# Fitting a nanobody to a ketosteroid isomerase-like protein

The site on this ketosteroid isomerase-like protein from Alphaproteobacteria poses a mixed chemical problem. Oily phenylalanines and small alanines lie beside amide and acidic side chains, so a binder must cover nonpolar surface without stranding polar groups away from water. Every structure and binding outcome here is computed, and none has been measured.

Target: MTGKELAEAVFGRVDAMKPEAFAELLTEDGSFTFGNFPAAVGREAAAQAVSDFFAGIDGISHDIQDVWESGDTVIVKLGVTYDRKDGQSITLPCANIWTCRDGKIADYRIYMDVNPVFA

Starting nanobody: QVQLVESGGGSVQAGGSLRLSCAASGQIFSIYAMGWFRQAPGKEREGVAALVIGFRYAYYADSVKGRFTVSLDNAKNTVYLQMNSLKPEDTALYYCAAQTEVIPPKLEPENYDYWGQGTQVTVSA

Structure prediction before any mutation:
Amino acid sequence: MTGKELAEAVFGRVDAMKPEAFAELLTEDGSFTFGNFPAAVGREAAAQAVSDFFAGIDGISHDIQDVWESGDTVIVKLGVTYDRKDGQSITLPCANIWTCRDGKIADYRIYMDVNPVFA
Amino acid sequence: QVQLVESGGGSVQAGGSLRLSCAASGQIFSIYAMGWFRQAPGKEREGVAALVIGFRYAYYADSVKGRFTVSLDNAKNTVYLQMNSLKPEDTALYYCAAQTEVIPPKLEPENYDYWGQGTQVTVSA
Repeated sequence: MTGKELAEAVFGRVDAMKPEAFAELLTEDGSFTFGNFPAAVGREAAAQAVSDFFAGIDGISHDIQDVWESGDTVIVKLGVTYDRKDGQSITLPCANIWTCRDGKIADYRIYMDVNPVFA
Repeated sequence: QVQLVESGGGSVQAGGSLRLSCAASGQIFSIYAMGWFRQAPGKEREGVAALVIGFRYAYYADSVKGRFTVSLDNAKNTVYLQMNSLKPEDTALYYCAAQTEVIPPKLEPENYDYWGQGTQVTVSA
């Protein structure tokens, strides 16, 4: 599975707002880190962190702009559209950096300023 | 290490309002969620409200939904509990707590690592 195919699988599941389905793409011990927030370690914790985020929004859509691979590392450049609870939508720049192991993501990192989603 | 200091407790007539404050210090970037808990005499400590700090999403006990609101002042590292339409059954010692790991559910006391000393809320009929 290429890095692009993996990114399509990840964001297909995230855009469907399916936290457990997203977490299945992590290794069993995989970590999920959103910006400066504490890491969620393991699939159950990662699904919980994603579920907590989804509770604060009405929808999400990822526009994959570029994908780079180097060894086990995948880097994804994104535009992300959030449907806010107040009925407005906002598109923000985002990057993901993943370290992969055995076709799964062992270390999932999100880099963005998410504050405008909740402003 | 995280330190939590509550304030704002007091006595109020039924139907009144109070605002509790919980100031966090220490390793504040390690905090995933902050919660409010209460314990009435002869009862077990129960979850009231919790805020997932980074995502600004709040969970509420059914008994307080629509009456209590949690908010964050990020500049002061302080979480507030605004308590409106207070009832005598809201009388309790109120505690602030911090969770540094992602552990569901958010209103369970055993999932919180750090605790304040509590502030008394008394609601007269």

Residues are numbered sequentially along each chain, not by an antibody scheme. Each trial mutates the best nanobody so far, called the template, and is compared with it.

## Around the CDR1 and CDR2 loops

Q: How does S30K change predicted binding?

A: It erodes binding, so the template stays. Ser30 in CDR1 only grazes target Pro38, and with lysine the complex has no reliable modelled arrangement. A long, charged chain may fit poorly here, though so faint a contact explains little.

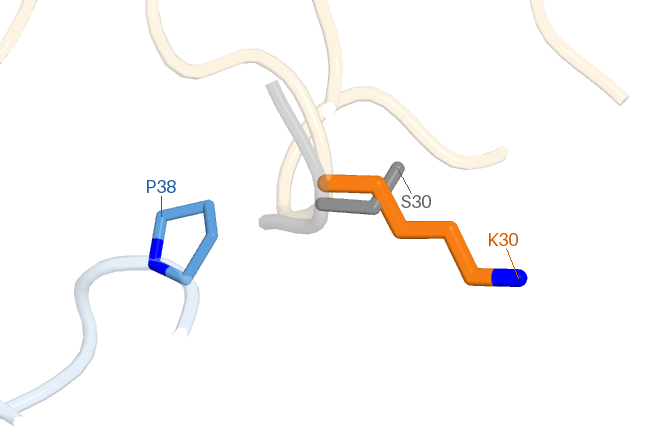
S30K beside target Pro38, with the old side chain gray, the new one orange and target residues blue. Throughout, dashed lines are the polar contacts of just the one model drawn; the text follows the consensus of the predictions, so the two can differ.

Q: How does Y59F alter the way the binder recognises the target?

A: Predicted recognition worsens, and the mutation is dropped. Tyr59 in CDR2 hydrogen-bonds to target Asp52, while the variant cannot be placed with confidence. Phenylalanine keeps the ring but lacks the hydroxyl, which suggests that the hydrogen bond matters.

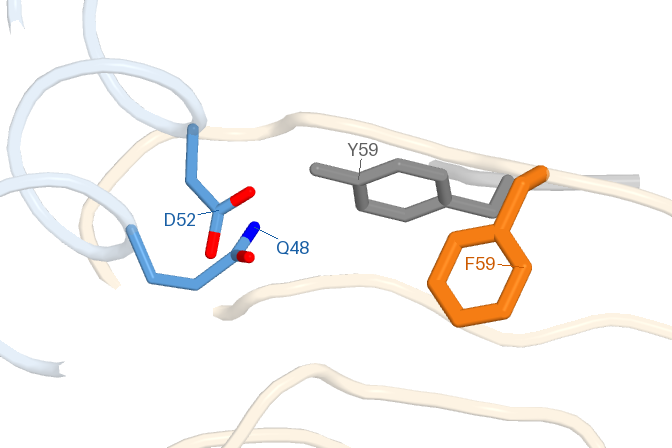
Y59F with target Gln48 and Asp52.

Q: Would you expect F29V to help this binder engage the target?

A: No, modelled engagement seems unaffected, and the template stays. Phe29 in CDR1 brushes target Asn36 and Pro38, and valine still brushes Pro38. The large ring apparently contributes little.

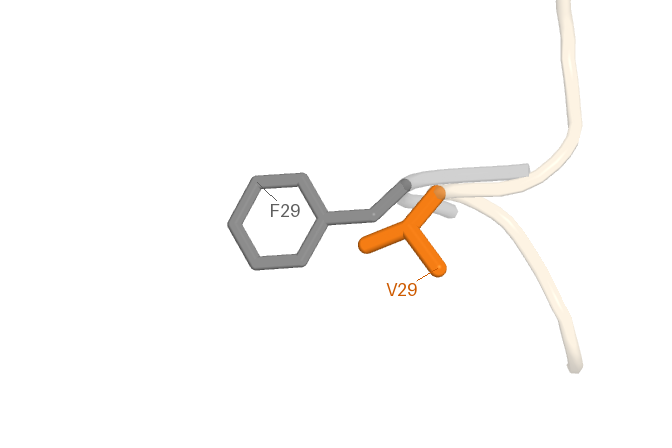
F29V, with no target residue close enough to draw.

## The target's aromatic patch

Q: Briefly, what does F55M do to predicted binding?

A: It erodes binding severely and is discarded. Phe55 in CDR2 nestles against target Phe34, Phe37, Asp52, Phe53 and Phe118. With methionine, no dependable pose emerges. Although nonpolar, its flexible chain probably cannot replace a flat ring among other rings.

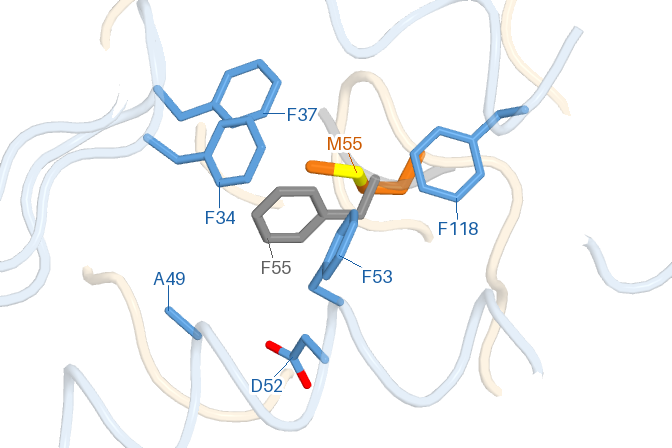
F55M, laid onto the earlier design's pose, with target Phe34, Phe37, Ala49, Asp52, Phe53 and Phe118.

Q: How does F55L affect recognition?

A: Predicted recognition worsens sharply, so Phe55 stays. Leucine also leaves the placement against the target's phenylalanines uncertain. Greasiness alone seems insufficient, and the patch likely needs the ring's size and shape.

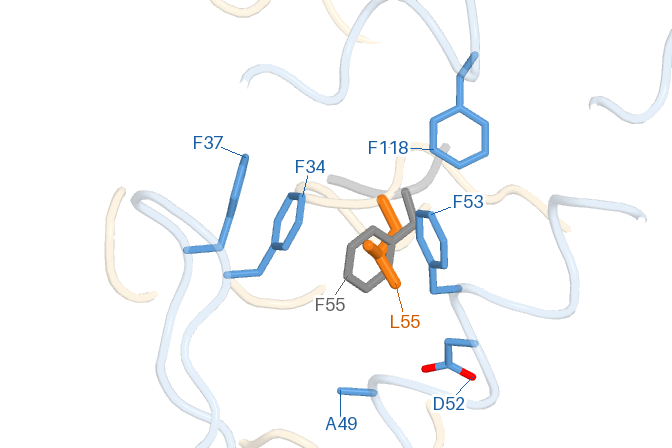
F55L with target Phe34, Phe37, Ala49, Asp52, Phe53 and Phe118.

Q: Should Y32S and F55L together help the binder engage?

A: No, they should hinder engagement greatly, and neither is kept. The pair removes both the ring at 55 and CDR1 Tyr32, which hydrogen-bonds to target Asp52, and the pose is again unresolved. Since F55L is already very damaging alone, this trial cannot reveal the effect of Y32S.

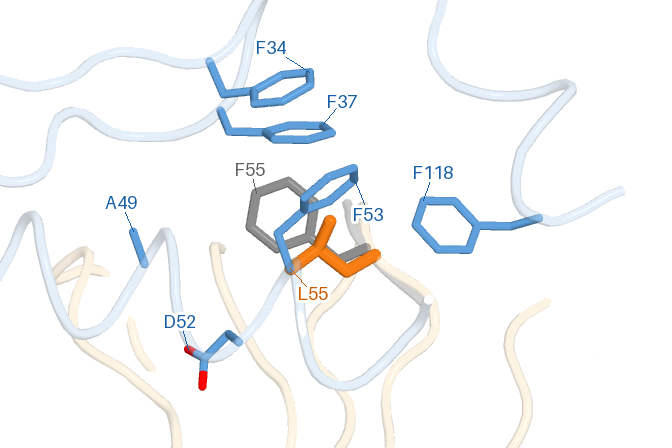
F55L from the double mutant, laid onto the earlier design's pose, with target Phe34, Phe37, Ala49, Asp52, Phe53 and Phe118.

## The loops beside the target's helix

Q: In short, how does I103V change predicted binding?

A: It boosts binding, and this variant becomes the template. Neither isoleucine nor valine at this CDR3 position touches the target consistently, so contacts do not explain the gain. Losing a methyl group might help the loop settle.

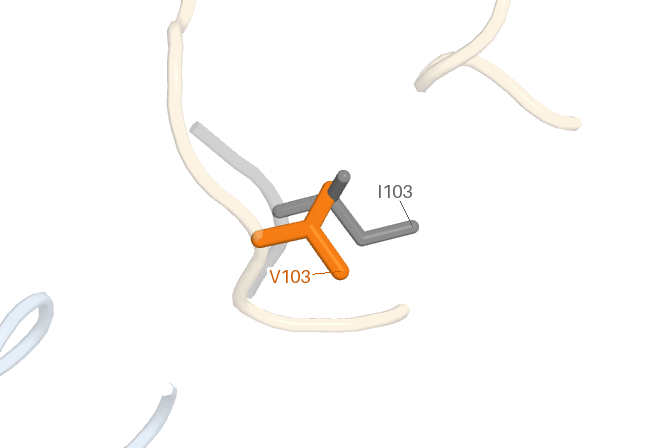
I103V, with no target residue close enough to draw.

Q: How does Y57V alter recognition?

A: Predicted recognition improves greatly, and the mutation is carried forward. Tyr57 in CDR2 rests on target Ala55 and Gly56, whereas valine rests only on Ala55. Binder Tyr32 also stops packing against target Pro38. Lost contacts hardly explain a gain, but a compact side chain may let the loop seat more comfortably against the helix.

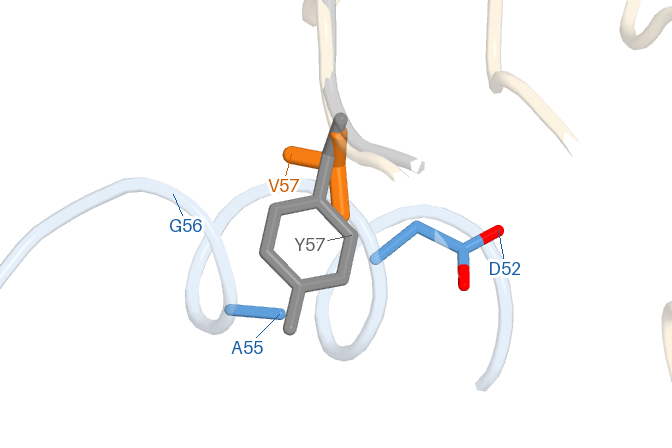
Y57V with target Asp52, Ala55 and Gly56.

Q: Would you expect Y32S alone to help engagement?

A: No, it should hinder engagement greatly, and the template stays. Tyr32 hydrogen-bonds to target Asp52, and the serine variant has no trustworthy pose. Serine has a hydroxyl too, but is probably too short to deliver it to the carboxylate or to fill the ring's space.

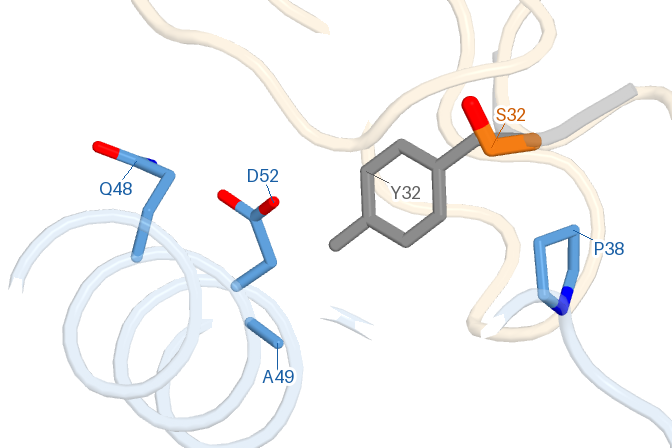
Y32S with target Pro38, Gln48, Ala49 and Asp52.

## CDR3 and the periphery

Q: What do I28T, F29S, P104K and P105R together do to predicted binding?

A: They boost binding, and all four enter the template. In CDR1, position 28 still makes no lasting contact, and Ser29 skims target Pro38 as phenylalanine does. In CDR3, Lys104 takes over proline's packing against target Gln48, while position 105 still lacks a steady partner. The loops become more polar and CDR3 more positive, but the contacts reveal no cause, and no single mutation can take the credit.

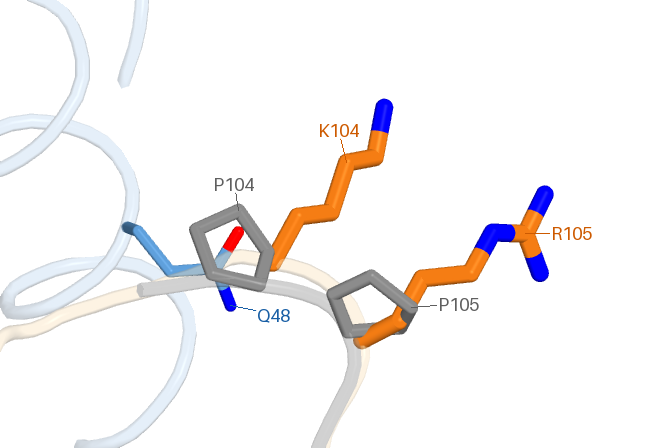
P104K and P105R with target Gln48.

Q: How does T100K affect recognition?

A: Predicted recognition is essentially unchanged, so Thr100 stays. This CDR3 threonine has no regular contact, and lysine just reaches target Pro38. Proline offers the charge no partner, which may be why the extra reach brings nothing.

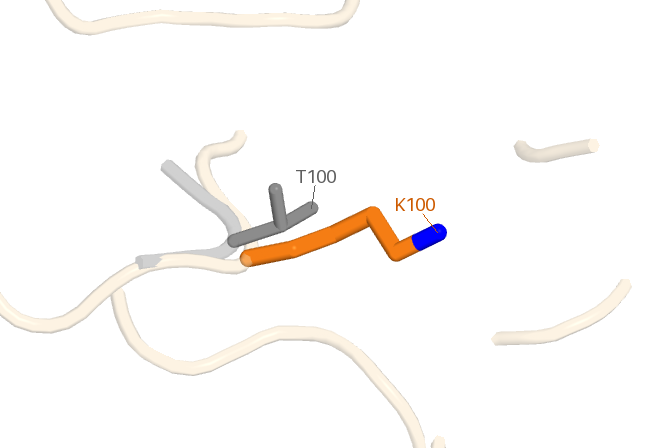
T100K, with no target residue close enough to draw.

Q: Should I53V and Q99M together help the binder engage?

A: Yes, they should help, and both join the template. Neither position 53 in CDR2 nor 99 in CDR3 holds a contact with the target, before or after. Altered packing within the nanobody is one possible cause, and the two effects cannot be separated.

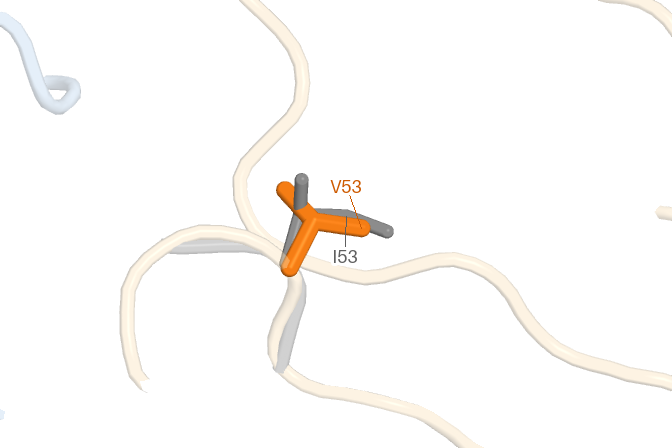
I53V, with no target residue close enough to draw.

## The CDR2 face and neighbouring CDR1

Q: Briefly, how do S29A and F55Q change predicted binding?

A: They erode binding heavily, and both are dropped. Ser29 lightly touches target Asn36 and Pro38, and alanine retains only Pro38. Phe55 in this template meets target Phe34, Phe37, Asp52 and Phe53, while glutamine keeps just Phe37 and Phe53. A polar amide in the aromatic patch is the likelier culprit given the earlier trials, though it is not tested alone.

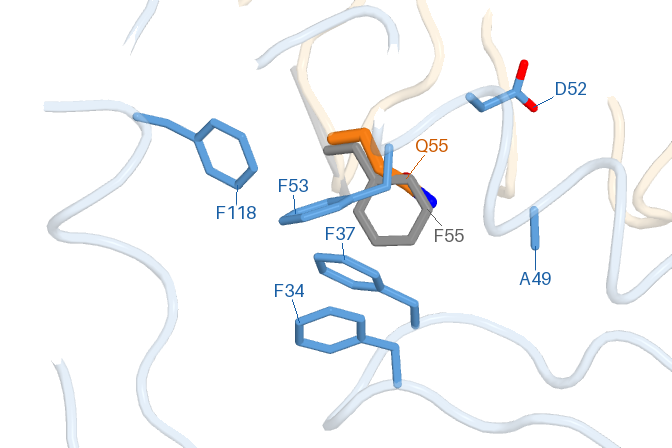
F55Q with target Phe34, Phe37, Ala49, Asp52, Phe53 and Phe118.

Q: How do I31P and V52L alter recognition?

A: Predicted recognition worsens markedly, and the template stays. Position 31 in CDR1 still grazes target Pro38, and binder Leu52 in CDR2 leans on target Asp52 as valine does. However, binder Tyr59 loses its hydrogen bond to that aspartate. The larger leucine may crowd it, or proline may distort CDR1.

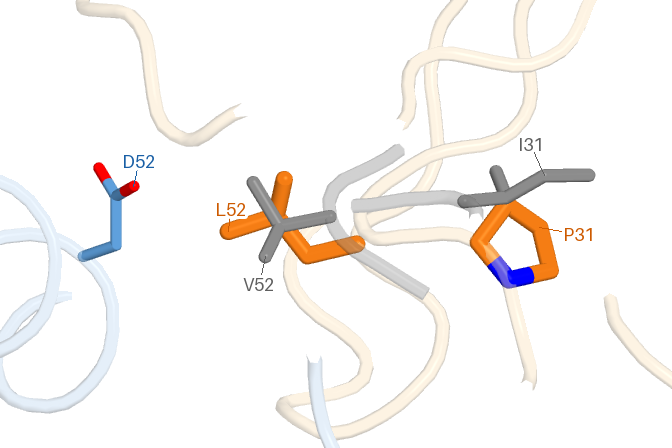
V52L and I31P with target Asp52.

Q: Would you expect R56S and V57K to help engagement?

A: No, they should hinder engagement severely, and neither is kept. In CDR2, Arg56 lies against target Phe118, a contact that serine loses. Lys57 still meets target Ala55, but brings length and charge to a small nonpolar spot. Either mutation, or both, could be responsible.

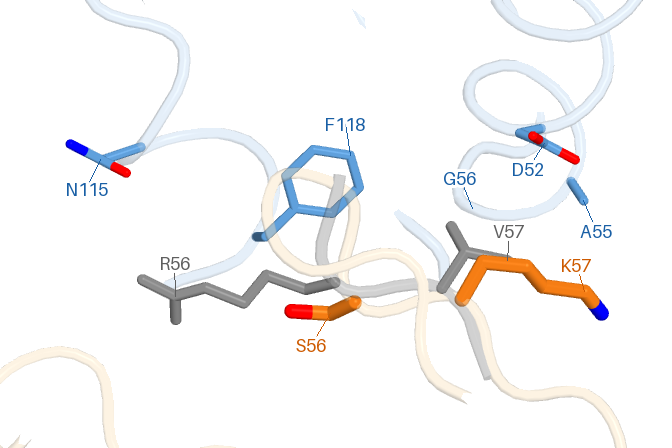
V57K and R56S with target Asp52, Ala55, Gly56, Asn115 and Phe118.

## The whole interface

The best design overall carries I28T, F29S, I53V, Y57V, Q99M, I103V, P104K and P105R. It is predicted to bind far better than the starting nanobody, with a confidently modelled interface.

Final nanobody: QVQLVESGGGSVQAGGSLRLSCAASGQTSSIYAMGWFRQAPGKEREGVAALVVGFRVAYYADSVKGRFTVSLDNAKNTVYLQMNSLKPEDTALYYCAAMTEVVKRKLEPENYDYWGQGTQVTVSA

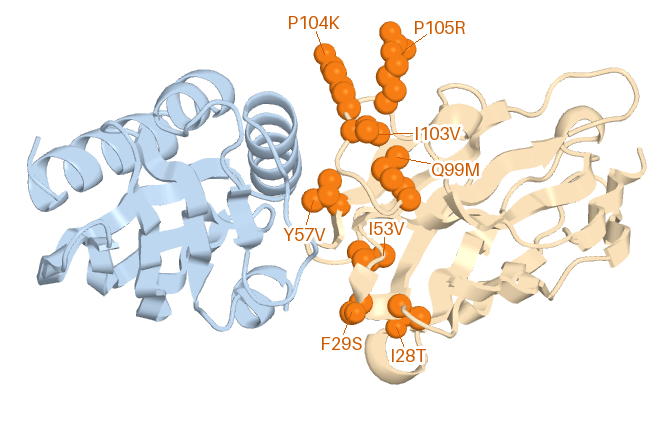
The final complex, with the target pale blue, the binder pale orange and side chains that differ from the start as orange spheres.

The predictions favor an aromatic ring at binder position 55, facing target Phe34, Phe37 and Phe53. They also favor polar partners around target Asp52: hydrogen bonds from Tyr32 and Tyr59 and a salt bridge from Lys106, with binder Val52 packed alongside. At position 57, compact valine suits target Ala55 better than tyrosine.

Binder Arg56 covers target Phe118, Lys104 meets Gln48, and Val102 sits against Ala40, Ala45, Gln48 and Ala49. Val102 and Lys106 are never mutated, so their roles rest on modelled contacts alone. Position 29 tolerates smaller residues, and some predicted gains arise without direct contact.

The predictions argue against non-aromatic replacements at 55, removing the hydroxyl at 59, shrinking Tyr32 to serine, and lysine at 30. They also disfavor I31P with V52L and R56S with V57K, although those mutations are judged only as pairs.